# Editing a minibinder against catabolite repression HPr

The target is the catabolite repression HPr protein from Bacillota.

Target sequence: MVSKKVTVKNPTGLHLRPAGILCNEAMKYQSQITFVYDGGMANAKSVLSVLGACVKCGNEIELTCEGVDEQEALDHLVAAIDSGLGE

Starting binder, 94 residues: SRYLRIFRRTFGKEYRKLAKTKEDKKAFDRAYNILVAAVEEDGEEADLINFLFVQEDEKMMKKFAKQMTKNPKVQKKLLIALMALKKEMKKALQ

The predicted pose of the binder on its target:
């Protein structure tokens, strides 16, 4: 199990399009991928769960990956978030 | 858009049927505001509506319901509404 804090930088936060991109990237990995924001937990492999977390631009989340490919998943998703999720 | 009309009609029907208490309505209003914004953003292409309503399984819908309220009885009502939305959106995408 590996974790890292990352700041969401895209102007719209994790709403529909950025959430969809995050989910598509997360689905490439076998690991369980979750994040915590404001005391709530979201499943990165579910657009519905990501939307329910209501993460905005400038908010920090803690991304956690657990599984056979956990480190690769974490590195990739942190990079995707840092790149702005298409924004 | 066509999908926004389907969403409003379907969610509205479930709201009137299921959201009886103040606690019900608070959770349903919260879910509505999140979902309507997403449906409006997706527009006519329906790419992400397919993910949001059709591809999400019951396990993920339960997780979303838990994000809206801590009351299990209200969570069950939201799940019913989400499953109804999934059914109608799946029909609209065919």
């Amino acid at each position: 199990m590996v974790s890292k804090k990352v700041t969401v930088k895209n102007p719209t936060g994790l709403h529909l399009r950025p959430a969809g991109i995050l989910c598509n990237e997360a689905m490439k990995y076998q690991s369980q991928i979750t994040f915590v924001y404001d005391g709530g937990m979201a499943n990165a492999k579910s657009v519905l769960s990501v939307l329910g977390a209501c993460v905005k631009c400038g908010n920090e989340i803690e991304l956690t990956c657990e599984g056979v490919d956990e480190q690769e998943a974490l590195d990739h998703l942190v990079a995707a978030i840092d790149s702005g999720l298409g924004e | 858009s066509r999908y926004l009309r389907i969403f409003r009609r379907t969610f509205g029907k479930e709201y009137r049927k299921l959201a009886k208490t103040k606690e019900d309505k608070k959770a349903f209003d919260r879910a509505y505001n999140i979902l309507v914004a997403a449906v409006e953003e997706d527009g006519e292409e329906a790419d992400l509506i397919n993910f949001l309503f059709v591809q999400e399984d019951e396990k993920m819908m339960k997780k979303f319901a838990k994000q809206m309220t801590k009351n299990p009885k209200v969570q069950k009502k939201l799940l019913i509404a989400l499953m109804a939305l999934k059914k109608e959106m799946k029909k609209a995408l065919q």

All structures and binding changes described here are computational predictions, not experimental observations.

## 1. L48F

The first mutant puts phenylalanine at binder L48, which sits in helix 3 against target L16 and R17. It ranks about level with the template, meaning the best design so far (here, the starting binder), so the edit is not kept. F48 touches the same two residues, while the salt bridge from binder E45 to target R17 disappears. The site seems to accept a larger hydrophobic group without any net benefit.

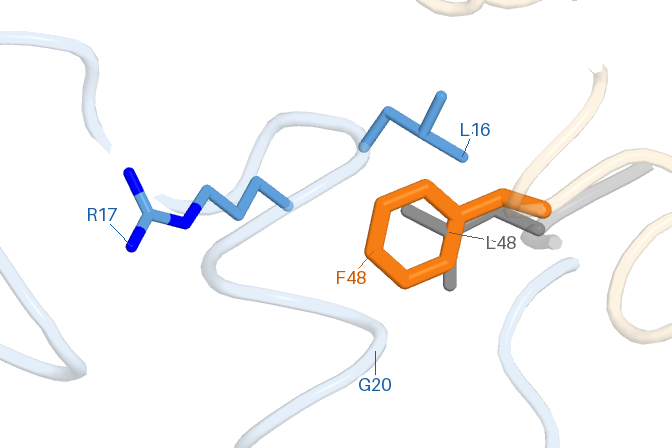
Binder edit L48F, with the old side chain in gray, the new one in orange, and target L16, R17 and G20 in blue. Each close-up shows one of several predicted models, with close polar atoms joined by dashes; the text counts only contacts that most of the models share.

## 2. L48N

The same binder leucine, resting on target L16 and R17, now becomes asparagine. This mutant ranks lower, and no reliable bound arrangement emerges. Since leucine and phenylalanine both fit, a short polar amide is probably a poor partner for target L16 and the aliphatic stem of R17.

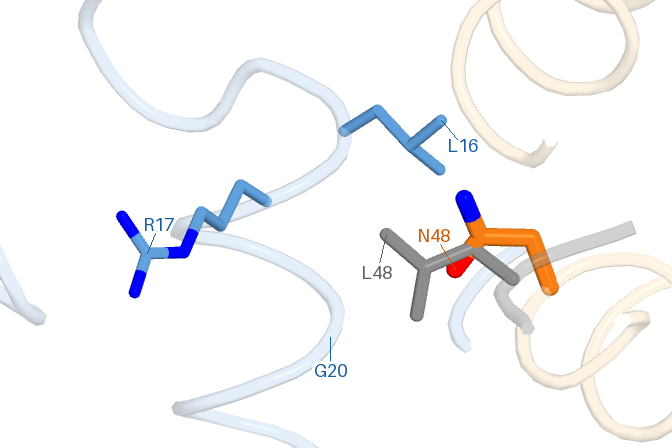
L48N beside target L16, R17 and G20.

## 3. E56W

Tryptophan replaces binder E56, a loop residue that lies against target S46 and L48 and hydrogen-bonds to S46 and the V47 backbone. The result is expected to be a weaker binder. Its placement on the target is uncertain, but an indole cannot accept hydrogen bonds as a carboxylate does, which may explain the drop.

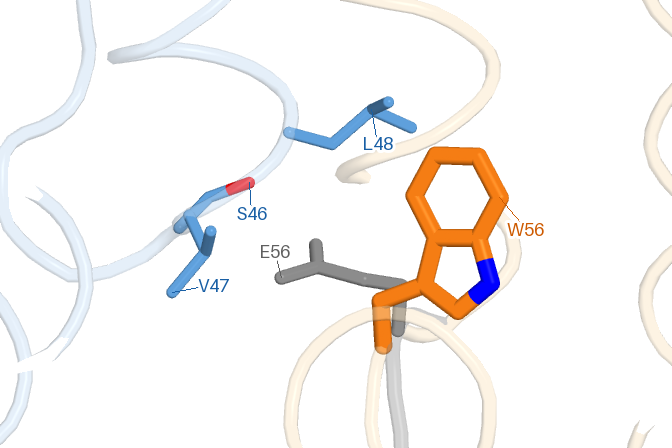
The E56W mutant laid onto the template's pose, with target S46, V47 and L48.

## 4. E56Y

Next, tyrosine takes the place of binder E56 and its hydrogen bonds to target S46 and V47. The mutant ranks below the template. There is no dependable pose to inspect, though a single hydroxyl on a long, rigid ring seems unlikely to reproduce the glutamate's bonding geometry.

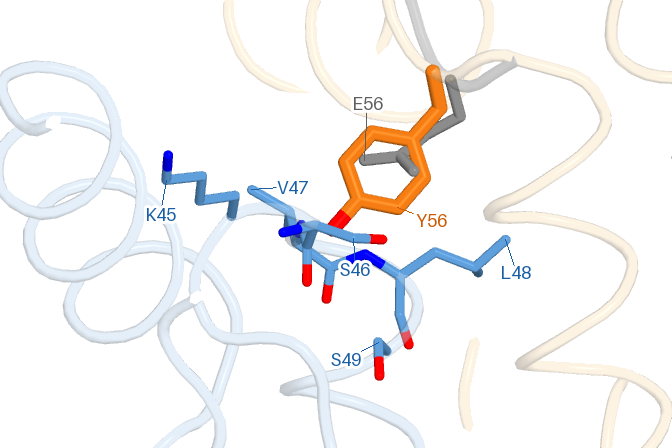
E56Y superimposed on the template's pose, alongside target K45 through S49.

## 5. A38Q

Binder A38, in helix 2, touches target L16 and here becomes glutamine. The ranking is essentially unchanged, and the template keeps alanine. Q38 leans on target H15 and hydrogen-bonds to it. Elsewhere, binder V39 reaches target L16, binder L52 meets target G20, and binder E56 bonds to the target L48 backbone. These extra contacts bring no clear gain, perhaps because ordering and desolvating a glutamine offsets them.

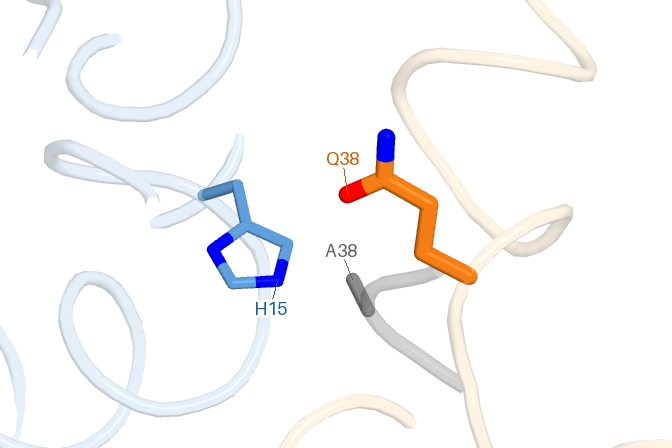
A38Q near target H15, with the old binder laid onto the new pose.

## 6. E56K

This edit reverses the charge at binder E56, the loop residue bonded to target S46 and the V47 backbone. Weaker binding is predicted, with no well-defined complex. Lysine is flexible and polar, yet falls short along with both aromatics. That points to the missing carboxylate, more than ring bulk, as the shared problem.

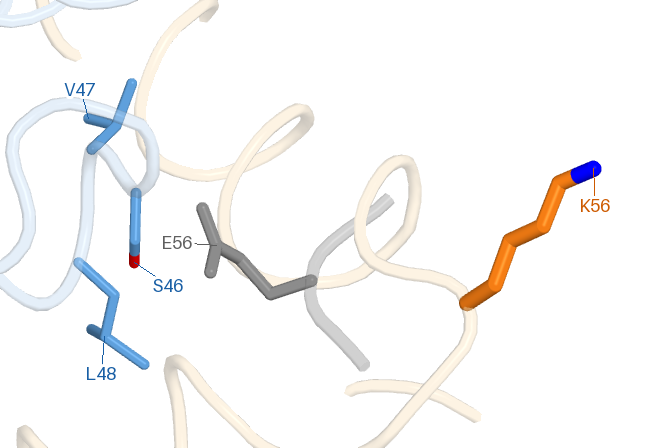
E56K overlaid on the template's pose, next to target S46, V47 and L48.

## 7. A38V

Valine adds two methyl groups to binder A38, where it meets target L16. The mutant ranks lower and cannot be placed with confidence. Size alone is an unlikely cause, since the larger glutamine is tolerated. Valine branches right beside the backbone, which may crowd the contact or strain helix 2.

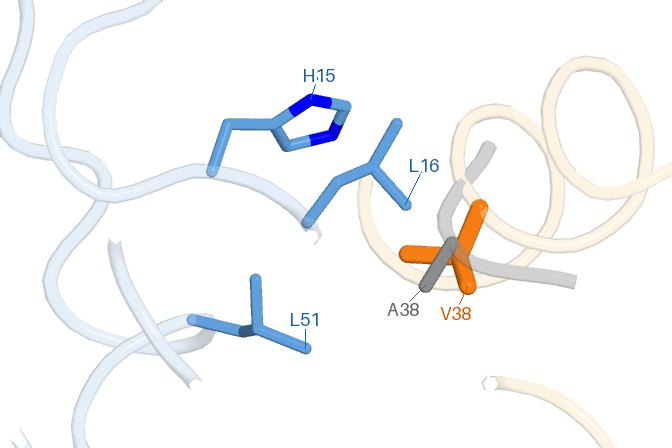
A38V with target H15, L16 and L51.

## 8. K63E

Binder K63, in helix 4, only grazes target N43 and S49, and the edit turns it into glutamate. This mutant ranks far higher and becomes the template. E63 makes just a glancing contact with target N43, so direct contacts do not explain the gain. Electrostatics might, since the edit removes a positive charge from a lysine-rich helix facing the region around target K45.

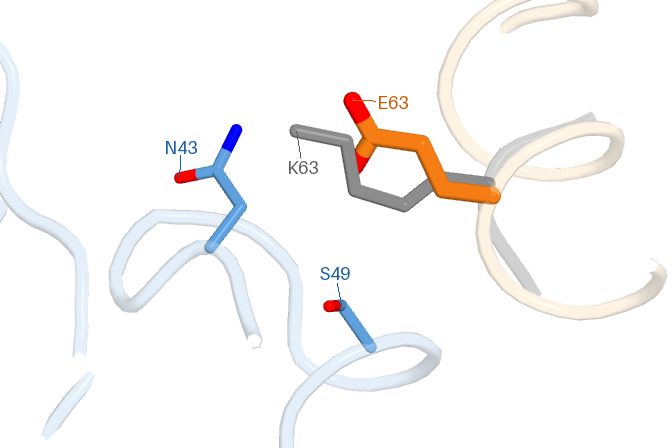
K63E alongside target N43 and S49.

## 9. L52M

With K63E in place, methionine replaces binder L52, a helix 3 residue nestled against target L48 and L51. Predicted binding stays about the same, so leucine remains. M52 still touches target L51 but trades target L48 for L16. Either nonpolar side chain appears able to cover part of this hydrophobic patch.

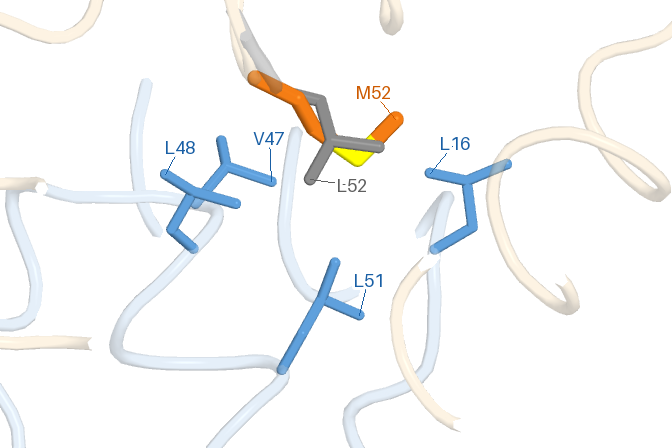
L52M among target L16, V47, L48 and L51.

## 10. F51L

Binder F51, also in helix 3, contacts target V47 and is trimmed to leucine. The mutant is expected to be a much stronger binder, and the template now carries both K63E and F51L. The new leucine sits against target G20, binder L52 picks up target V47, and binder D42 gains a hydrogen bond to the target L16 backbone. Removing the ring plausibly lets the helix settle more snugly against the surface around that glycine.

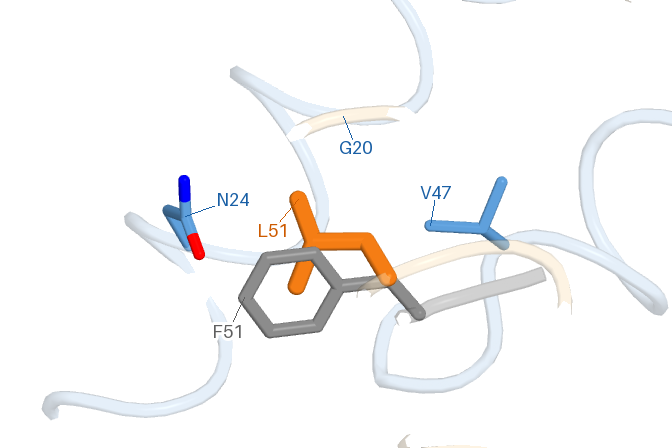
F51L facing target G20, N24 and V47.

## 11. F64L

Leucine now replaces binder F64, whose ring extends from helix 4 across target L48 and G52. This mutant ranks far below the template.

L64 holds on to target L48 but no longer reaches G52. Binder L51 gains target V47 and binder M61 gains target L48, while binder L52 leaves target L51 and binder D42 loses its bond to the target L16 backbone. Glycine leaves the main chain exposed, and a flat ring probably covers that spot better than a branched side chain.

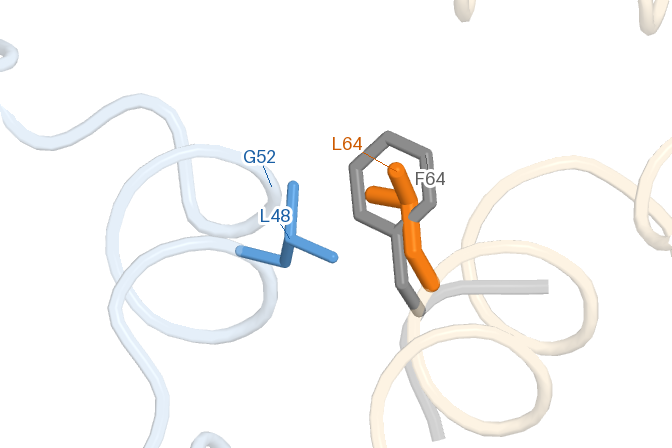
F64L next to target L48 and G52.

## 12. F64G

Glycine removes the whole side chain of binder F64, the partner of target L48 and G52. Binding is predicted to be much weaker.

The G64 backbone hydrogen-bonds to target S46, and binder R30, L35 and Q55 find the target's G52 backbone, L48 and N24, respectively. Binder I34 loses target C54, binder L52 loses target L48, and binder D42 gives up its bond to the target L16 backbone. Such scattered changes suggest that the binder shifts without the ring, and glycine may also loosen helix 4.

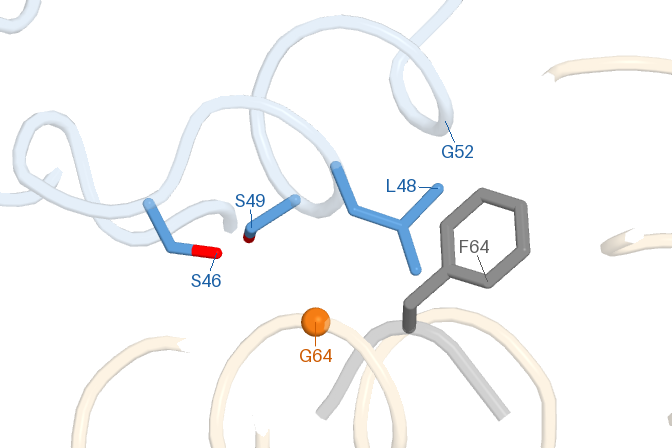
F64G with target S46, L48, S49 and G52.

## 13. L35A

Binder L35, in helix 2, only brushes target L48 and is shortened to alanine. The mutant ranks far lower. A35 has no persistent contact with the target, and three other interactions disappear: binder D42 with the target L16 backbone, binder L48 with target R17, and binder L52 with target V47. The leucine likely supports the interface from behind, holding helices 2 and 3 in position.

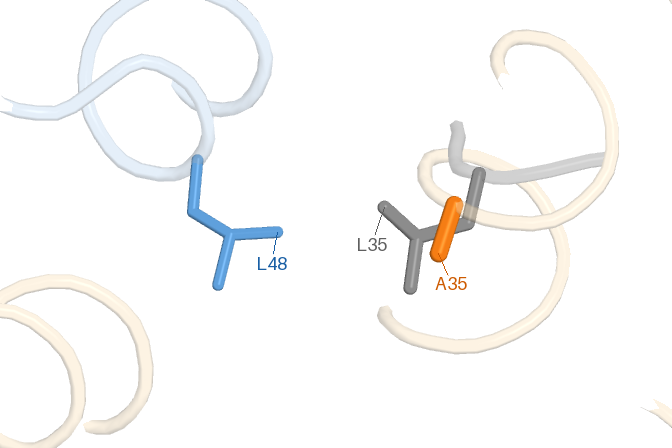
L35A near target L48.

## 14. F64W

Tryptophan enlarges the ring that binder F64 lays over target L48 and G52. A much weaker binder is expected.

W64 touches target L48 and hydrogen-bonds to its backbone, but the G52 contact is gone. Binder E63 also loses a hydrogen bond to target N43 that is present in the current template, and binder Q67 loses both its packing and its backbone bond with target S49. The indole may wedge helix 4 away. Together with the leucine and glycine mutants, this suggests a site matched to phenylalanine's size and shape.

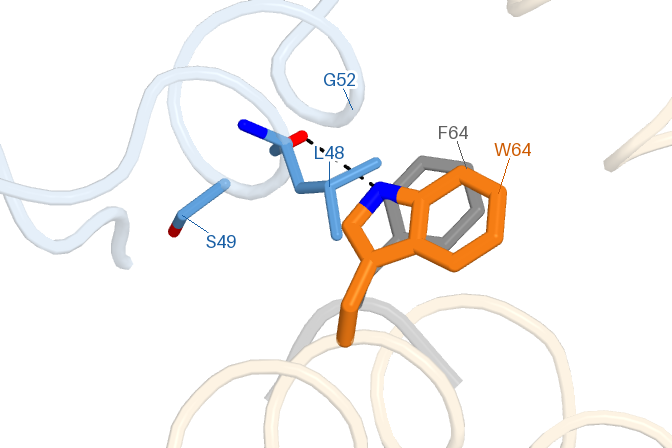
F64W beside target L48, S49 and G52.

## 15. Q55G

Binder Q55, in helix 3, makes marginal contact with target M27 and becomes glycine. The ranking hardly moves, and the edit is not carried forward. G55 has no stable target partner, so the glutamine seems dispensable. Binder D42 again loses its bond to the target L16 backbone, which argues against that loss alone causing the earlier large drops.

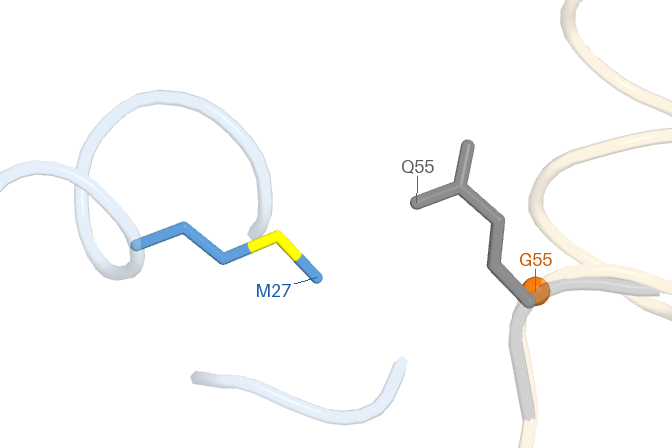
Q55G and target M27.

## 16. D42A

Alanine replaces binder D42 in helix 2. The aspartate lies against target L16 and R17 and hydrogen-bonds to both backbones, as well as to target H15. This mutant ranks higher and becomes the template.

A42 only skims target L16, but neighboring binder E41 now contacts that leucine and takes over both backbone bonds. Binder L52 loses its contacts with target V47, L48 and L51, so the contacts give a mixed picture. One carboxylate may be enough here, with a second adding repulsion and a desolvation cost.

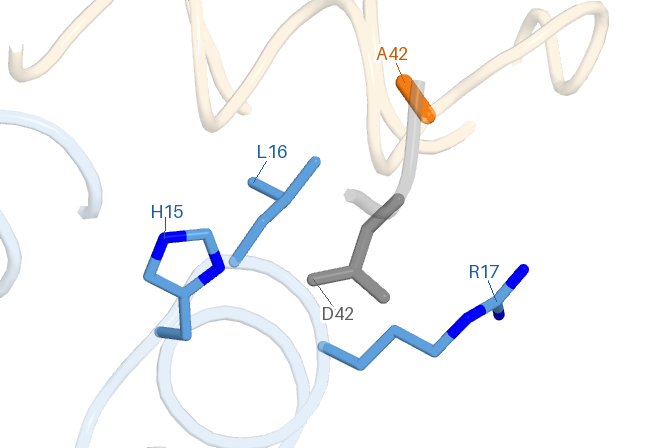
D42A with target H15, L16 and R17.

## The best design and what the target favors

The best design combines F51L, K63E and D42A. It ranks far higher than the starting binder, and its interface is predicted with confidence.

Final sequence: SRYLRIFRRTFGKEYRKLAKTKEDKKAFDRAYNILVAAVEEAGEEADLINLLFVQEDEKMMKEFAKQMTKNPKVQKKLLIALMALKKEMKKALQ

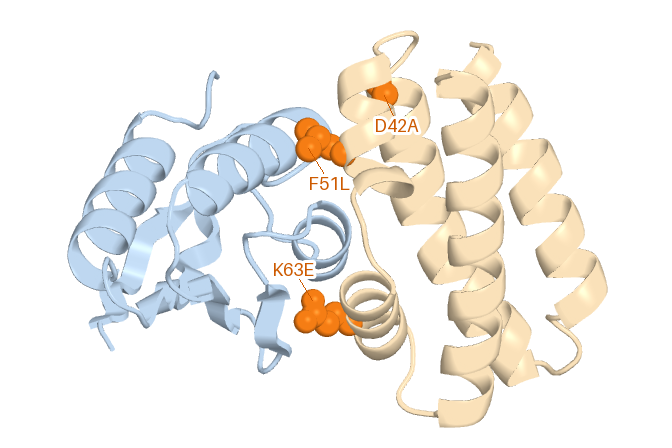
The whole final complex, with the target in pale blue, the binder in pale orange, and side chains that differ from the start as orange spheres.

The predictions favor a hydrophobic center flanked by well-placed acidic groups. Binder A38, L48 and L52 gather around target L16, binder I34 covers target L51 and C54, and binder F64 spans target L48 and G52. On the binder, position 64 strongly prefers phenylalanine to leucine, glycine or tryptophan, whereas position 51 prefers leucine to phenylalanine. Positions 48 and 52 tolerate the nonpolar swaps tried, and position 35 favors leucine despite making little direct contact.

Around that center, binder E56 bonds to target S46 and the V47 backbone, binder E41 bonds to target H15 and the L16 and R17 backbone, and binder E45 pairs with target R17. From helix 4, binder M60, E63 and Q67 meet target S46, N43 and S49, respectively.

In the binder, the predictions argue against giving up the carboxylate at 56, placing a short polar residue at 48 or valine at 38, keeping lysine at 63, or setting a second acid at 42 beside E41.